# Nanobody design against an actinomycete inorganic pyrophosphatase

The nanobody covers a loop-rich surface of inorganic pyrophosphatase from Actinomycetes, made up of a proline-rich stretch near the C terminus and a neighboring loop with exposed aliphatic side chains. All structures and binding effects described here come from calculation, not experiment.

Target sequence: MGDFFALLDALARGNDLVVDRPRGRPHPRIPEAVYPLDYGHLLGTRGGDGAEVDVFVGSARGLGVVGVLLTTDLAKGDVETKVLLDCTADEIAAARAFCADVLRIGGELVPRPPPSPASSPSPPPSGTR

Starting nanobody (VHH): EVQLVESGGGLVQPGRSLTLSCAASGFDDDSWYEGWYRQAPGKQRELVAAISVVETNYADSVKGRFTISRDNAKNSIYLQMNSLRPEDTALYYCARGFYNSGGDLIEVWGQGTQVTVSS

Predicted complex (target, then binder):
């Protein structure tokens, strides 16, 4: 049925994106915390903390959801899923480092896998191109 | 208009190498994945290799022998095929995959390039 990433990609495409912190913008309360890529949220969605789903937005336009970062914020006592949208490999690494080293909230990457015959229970039907 | 053009196929002897190329044009957005499929006569089309920004996947039958790669500047992917065997004989297609708003995979295919491995 629903692949988690396919559903998440549909969620991202079906809801407006608001960029709250453009790339290069310092965090309002932590001046040394400069956002390495656009960061915002999906309007009309609800994440684990009750707020809207957070998204890092990269430069690979049209690529879609490529993974998520799992974060744990000890000060708030919450666990969040931060969507990686349109991110290149370098942008994924930058977002991880930002979460882990600057915000200190972890940043466990769960990558969206490309198609694989080894992980698929059956290949798609074929015989046409 | 979008287009995928494969090249580099041919007739080679077992144990030899061959490099396939796939040039893309007319695409406005990056694709979620790019890949190579193959179809031998009388067989179903099968995924050979796929590449995304996060990882690569290979069919077990080609793992260790084939390598997929991407050249973003040329908007192209390649398949380096080493230690070719007669069972690698097939029509090889490149593909690009995109997810639409409903979460469905939409794929664009090339015309295919023939690889024949024979003594």
């Amino acid at each position: 049925m629903g692949d988690f990433f396919a559903l998440l990609d549909a969620l991202a495409r079906g809801n407006d994106l608001v960029v709250d912190r453009p790339r290069g913008r310092p965090h309002p309360r932590i001046p040394e915390a400069v956002y390495p890529l656009d960061y915002g949220h999906l309007l009309g969605t609800r994440g684990g903390d009750g707020a809207e789903v957070d998204v890092f937005v990269g430069s690979a336009r049209g690529l879609g959801v490529v993974g998520v970062l799992l974060t744990t914020d000890l000060a708030k006592g919450d666990v969040e899923t931060k969507v990686l949208l349109d991110c290149t490999a370098d942008e994924i690494a930058a977002a991880r480092a930002f979460c882990a080293d600057v915000l200190r909230i972890g940043g466990e990457l769960v990558p969206r896998p490309p198609p694989s015959p080894a992980s698929s229970p059956s290949p798609p039907p074929s015989g046409t191109r | 208009e979008v287009q995928l053009v494969e090249s580099g196929g041919g007739l080679v002897q077992p144990g030899r190498s061959l490099t396939l190329s796939c040039a893309a044009s007319g695409f406005d957005d990056d694709s979620w994945y790019e890949g190579w499929y193959r179809q031998a006569p009388g067989k179903q089309r099968e995924l050979v290799a796929a590449i995304s920004v996060v990882e690569t996947n290979y069919a077990d039958s080609v793992k260790g022998r084939f390598t997929i790669s991407r050249d973003n500047a040329k908007n192209s992917i390649y398949l380096q095929m080493n230690s070719l065997r007669p069972e690698d004989t097939a029509l090889y297609y490149c593909a690009r995959g995109f997810y639409n708003s409903g979460g469905d995979l939409i794929e664009v295919w090339g015309q295919g390039t023939q690889v024949t491995v024979s003594s």

Numbering runs sequentially along each chain and follows no antibody scheme. At the start, the binder's CDR1 spans target R61–L63 and R112–P115, CDR2 lies along target L63, V66 and P111–P117, and CDR3 reaches target R112. Each variant is made from, and compared with, the best design so far, called the working design.

Variant 1. S101D in CDR3 leaves computed binding about level and is not kept. The serine only grazes target A10 and R13, and the aspartate grazes R13 alone. An acid could pair with that arginine, but the model shows no salt bridge, perhaps because the position is too peripheral.

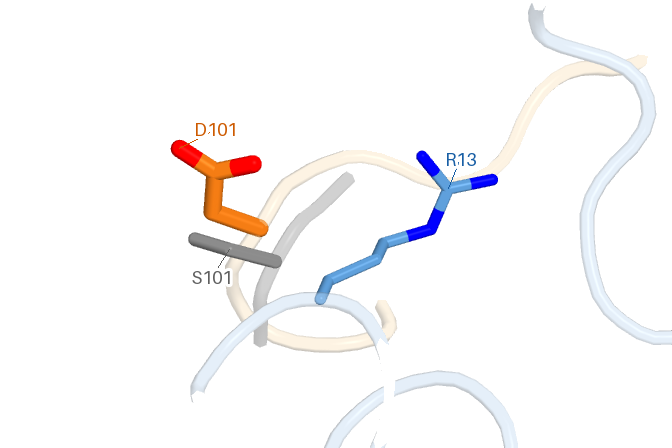
S101D beside target R13, with the old side chain in gray, the new one in orange and the target in blue. Throughout, dashed lines are the polar contacts of just the one model drawn; some don't hold up in repeat predictions, and the text doesn't count them.

Variant 2. G103K in CDR3 is predicted to strengthen binding and enters the working design. The glycine skims target A6 and A10, and the lysine only brushes target R13. The pose shifts, however, so that binder Y99 comes to rest against target D9 while binder N57 leaves target S116. The gain may come from this repositioning more than from any contact of the lysine.

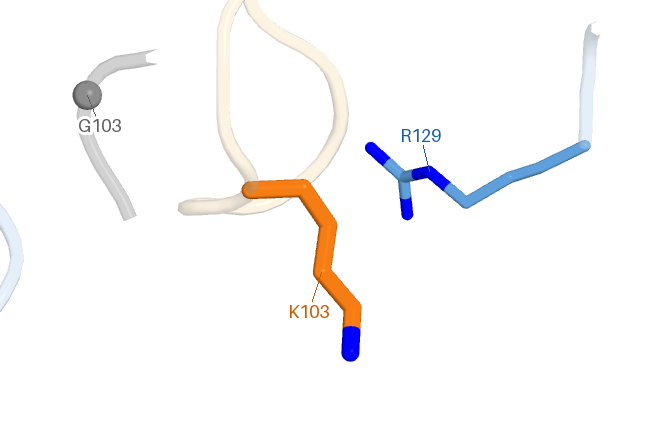
G103K with target R129, the old binder superposed on the new pose.

Variant 3. With N57Y in CDR2 and Y99T in CDR3, computed binding goes down sharply, and neither is kept. In the working design, binder N57 hydrogen-bonds to the backbone of target P114 and P115. Binder Y99 lies against target D9, R13, L63 and G64, hydrogen-bonds to R112 and shares a backbone hydrogen bond with G62. The variant has no reliable pose, and either substitution could be responsible.

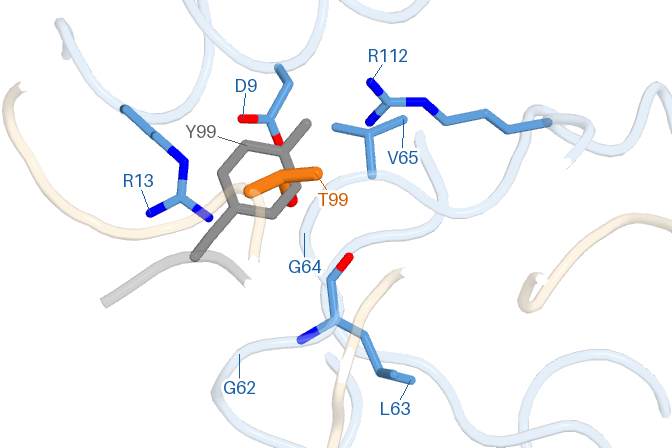
Y99T superposed on the earlier pose, among target D9, R13, G62–V65 and R112.

Variant 4. W32L in CDR1 performs about the same in silico, so the working design stands. The tryptophan covers target R112, P114 and P115, whereas the smaller leucine reaches only R112. As the pose shifts, binder V53 gains target T88 and A89, and binder V54 gains A89. Meanwhile binder D29 loses target R61 and G62, and binder D30 loses target A60. The gains and losses appear to cancel.

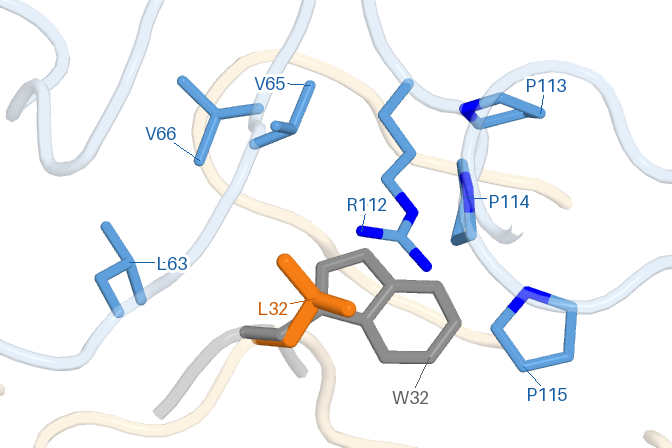
W32L with target L63, V65, V66 and R112–P115.

Variant 5. Y99T on its own is disfavored by the calculation and is dropped. Threonine offers a hydrogen bond to target R13 in place of the tyrosine's broad contact with D9, R13, G62–G64 and R112. Elsewhere, binder R45 and W109 pick up target P123 and P124, while binder A59 loses target P117, among other adjustments. The short side chain probably cannot span the site that the ring fills.

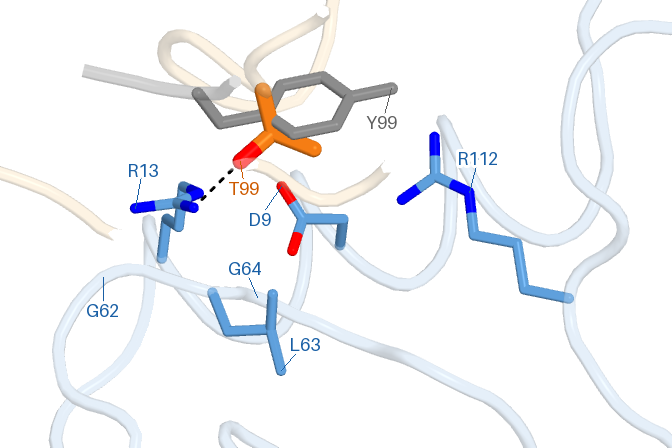
Y99T with target D9, R13, G62–G64 and R112, the old binder superposed on the new pose.

Variant 6. D30P in CDR1 together with E107M in CDR3 underperforms badly in silico and is set aside. The variant cannot be placed on the target with confidence. Binder D30 normally touches target A60 and L63 and makes a backbone hydrogen bond with R61, which proline could disturb. Binder E107 has no consistent target contact at this stage. This pair alone does not show which substitution does the harm.

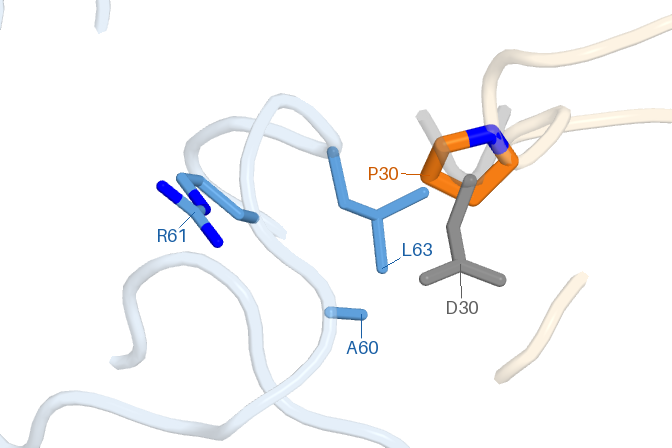
D30P next to target A60, R61 and L63.

Variant 7. D29L in CDR1 is predicted to weaken binding, and the aspartate stays. It rests on target R61 and G62 and forms a salt bridge with R61, whereas leucine hardly reaches either residue. Losing the charge pair with no nonpolar packing in return is the likely cost.

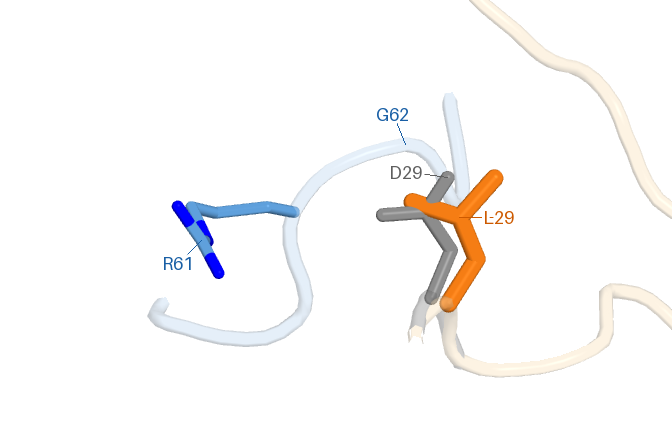
D29L next to target R61 and G62.

Variant 8. Y33V in CDR1 with V54E in CDR2 is strongly disfavored by the calculation, and both are discarded. Binder Y33 ordinarily sits on target P115 and binder V54 on target P111, but the variant yields no dependable pose. Proline rings suit aromatic and aliphatic partners, so removing a ring and introducing a charge are both plausible causes, and they cannot be separated here.

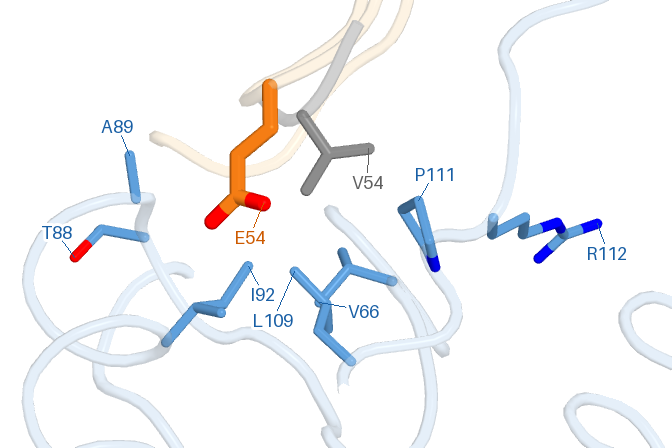
V54E superposed on the earlier pose, among target V66, T88, A89, I92, L109, P111 and R112.

Variant 9. N57T in CDR2 sends computed binding steeply down and is not adopted. The asparagine hydrogen-bonds to the backbone of target P114 and P115, and with threonine no convincing pose remains. Prolines offer backbone carbonyls but no NH, so they need a well-placed donor. The shorter, branched threonine probably cannot reach where the asparagine amide does.

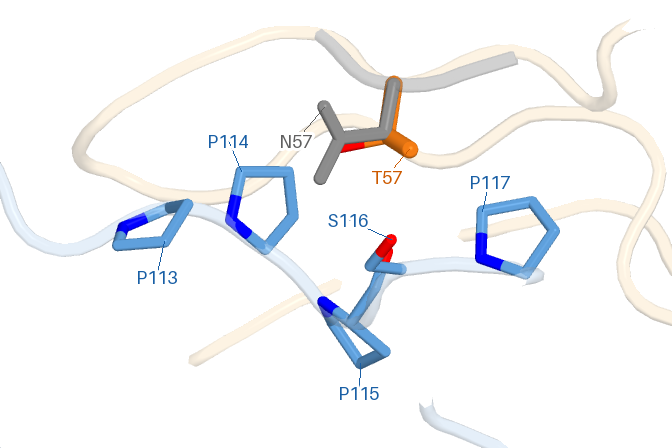
N57T superposed on the earlier pose, along target P113–P117.

Variant 10. D30P alone makes little difference to computed binding and is not carried forward. Proline gives up the backbone hydrogen bond but lies against target R61 and L63. Binder D29 loses its packing on target R61 and G62, binder V53 trades target L63 for T88 and A89, and binder V54 gains A89. Since proline is tolerated, the drop in variant 6 points to E107M, alone or in combination, though the contacts in that working design do not explain why.

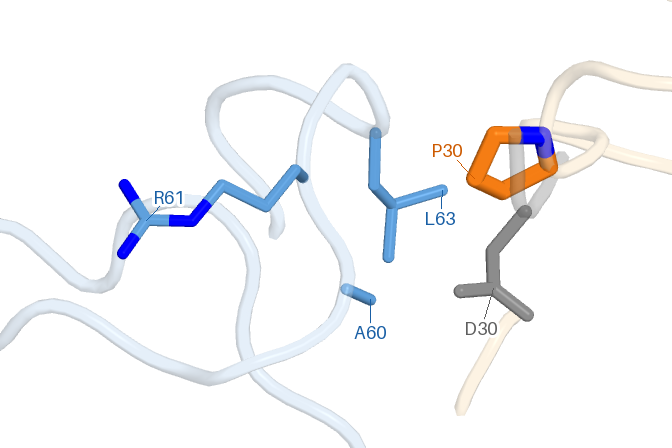
D30P with target A60, R61 and L63.

Variant 11. W32L combined with the reversion K103G outperforms the working design in silico and replaces it. Binder L32 touches only target R112, and position 103 still just brushes target R13. The pose shifts much as in variant 4: binder V53 gains target T88 and A89, and binder V54 gains A89, while binder D29 loses its packing on target R61 and G62 and binder D30 its hydrogen bond to R61. Only position 103 distinguishes this variant from variant 4, so lysine seems to help alongside W32 and to hinder alongside L32. Its faint contact offers no clear reason.

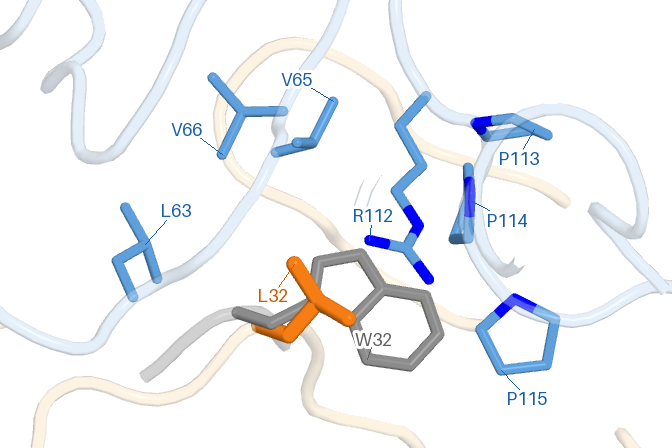
W32L among target L63, V65, V66 and R112–P115.

Variant 12. S52D in CDR2 plus Y99F in CDR3 is predicted to weaken binding greatly, and neither is retained. No trustworthy pose emerges. In the working design, binder S52 sits against target P114, while binder Y99 lies on target D9 and R13 and hydrogen-bonds to D9 and R112. Phenylalanine lacks the hydroxyl for such bonds, and aspartate puts a charge beside a proline ring. Either or both may be to blame.

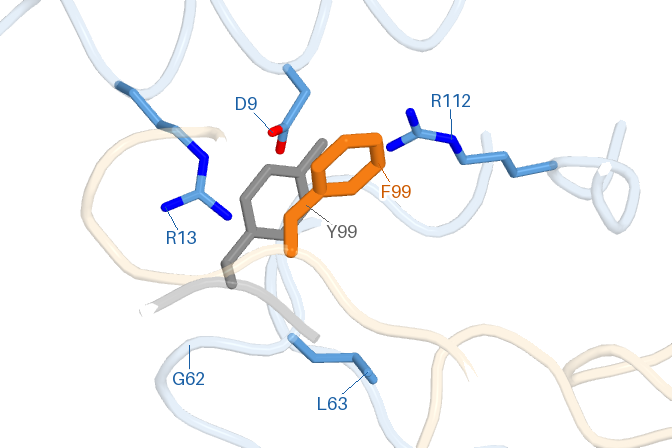
Y99F with target D9, R13, G62, L63 and R112.

Variant 13. V53Y in CDR2 is heavily disfavored by the calculation, so valine remains. It nestles against target V66, T88 and A89, whereas the tyrosine variant finds no reliable placement. The patch probably has room for a compact branched side chain but not for a long aromatic one.

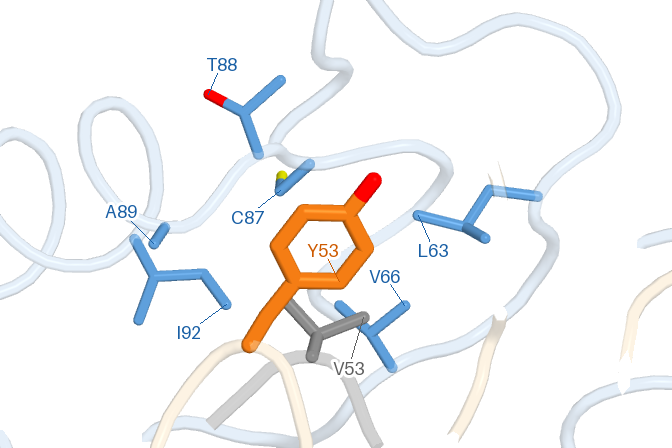
V53Y among target L63, V66, C87–A89 and I92.

Variant 14. With Y99K in CDR3, computed binding goes far down, and the substitution is rejected. The model cannot settle on a pose. Lysine could in principle pair with target D9, but the tyrosine it replaces also contacts target R13 and R112. A positive charge between those arginines is likely to be repelled, and lysine, like threonine before it, has no ring to lay against them.

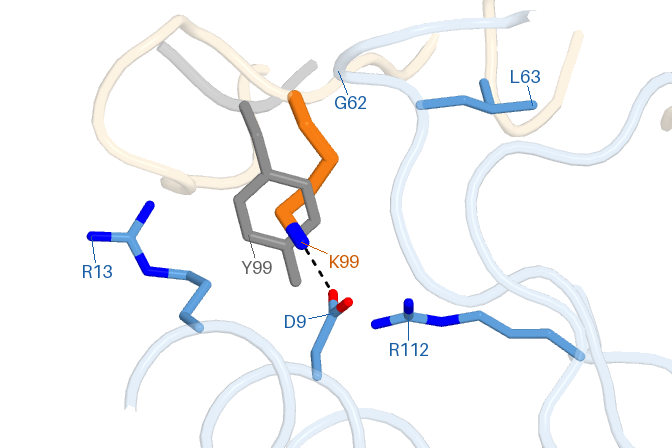
Y99K with target D9, R13, G62, L63 and R112.

Variant 15. L32H in CDR1 underperforms by a wide margin in silico and is not kept. Histidine preserves the contact with target R112 and adds both packing and a hydrogen bond to the backbone at target L63. Binder Y99, however, gains packing on R112 while losing target D9 and R13, including its hydrogen bond to D9. The local gain seems to be outweighed by the disturbance of Y99.

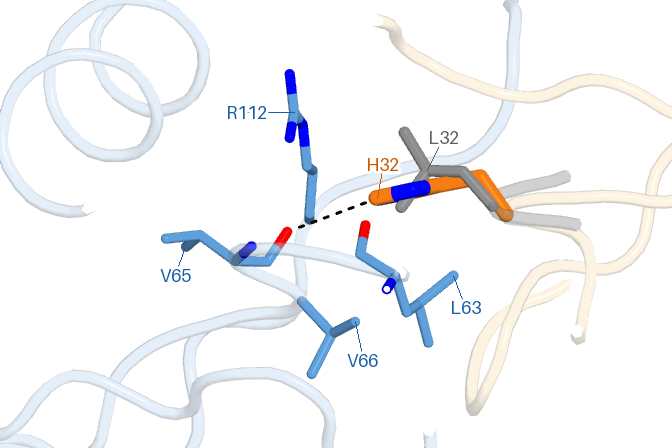
L32H with target L63, V65, V66 and R112.

Variant 16. Y33W in CDR1 is favored by the calculation and joins the working design. Both rings rest on target P115, and the larger indole plausibly gives the proline a broader face to stack on. Binder Y99 also adjusts, gaining packing on target R112 and losing its hydrogen bond to D9. Unlike in variant 15, it stays against D9 and R13.

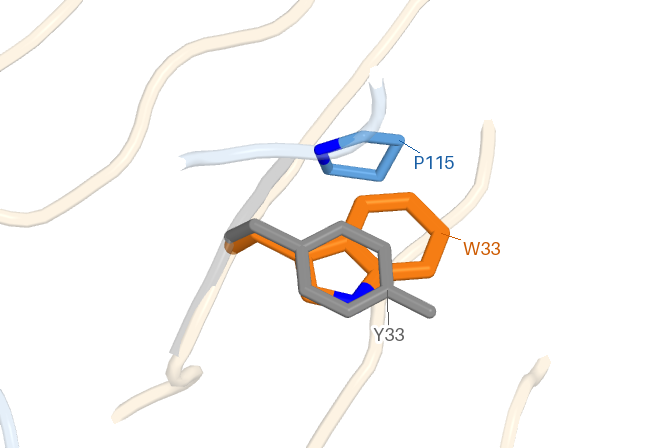
Y33W against target P115.

Variant 17. D28T in CDR1 with I106Y in CDR3 brings computed binding down, and the working design is unchanged. Neither position holds a steady contact with the target before or after, and binder Y99 even regains its hydrogen bond to target D9. The contacts do not account for this result.

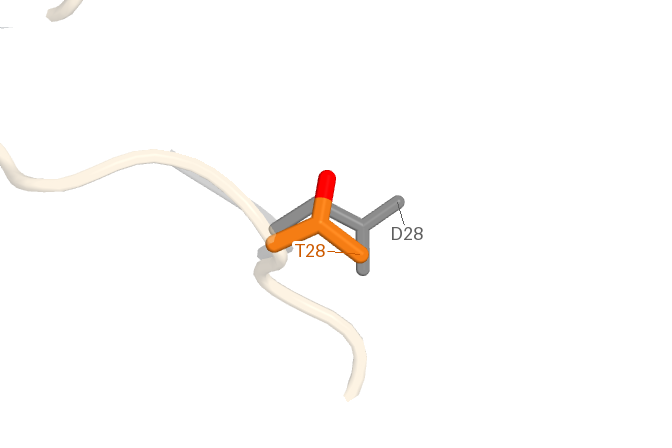
D28T, with no target residue near enough to be drawn.

The best design overall is variant 16, which differs from the start by W32L and Y33W. Its predicted binding is far better than that of the starting nanobody, although confidence in the modelled interface is only moderate.

Final nanobody: EVQLVESGGGLVQPGRSLTLSCAASGFDDDSLWEGWYRQAPGKQRELVAAISVVETNYADSVKGRFTISRDNAKNSIYLQMNSLRPEDTALYYCARGFYNSGGDLIEVWGQGTQVTVSS

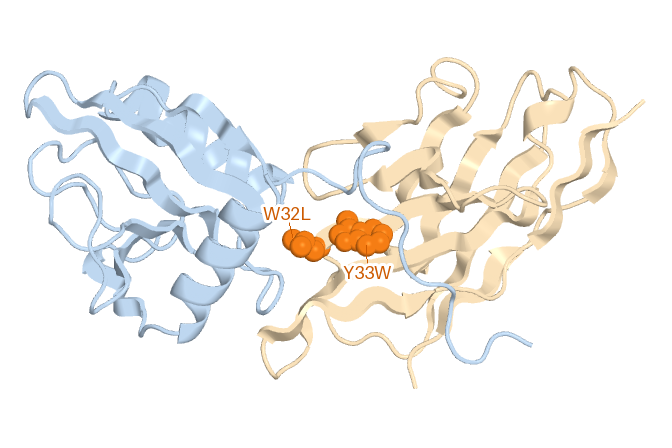
The final complex, with the target in pale blue, the binder in pale orange and the W32L and Y33W side chains as orange spheres.

On this target, the predictions favor a binder that lines the proline-rich stretch with nonpolar surface and hydrogen-bonds to its backbone. Binder position 33 suits a large aromatic on target P115, with tryptophan ahead of tyrosine, and position 57 favors asparagine as a donor to the P115 backbone. Binder A50, S52 and E55 sit around target P114, and framework L47 covers target P115–P117. Further along in the final model, binder E107 hydrogen-bonds to target S122 and binder W109 meets target P125.

Beside that stretch, the calculations favor a compact valine at binder position 53 against target V66, T88 and A89, with binder V54 next to it on target A89 and P111. Position 32 does best as leucine against target R112, when paired with glycine at 103. Position 99 favors tyrosine, which bridges target D9, R13 and R112.

The single substitutions predicted to hurt are a short or positively charged side chain at 99, threonine at 57, a bulky ring at 53 and histidine at 32, along with leucine at 29 in the pose where the aspartate pairs with target R61. Acids at 52 and 54 and methionine at 107 also call for caution, although they are tested only in pairs.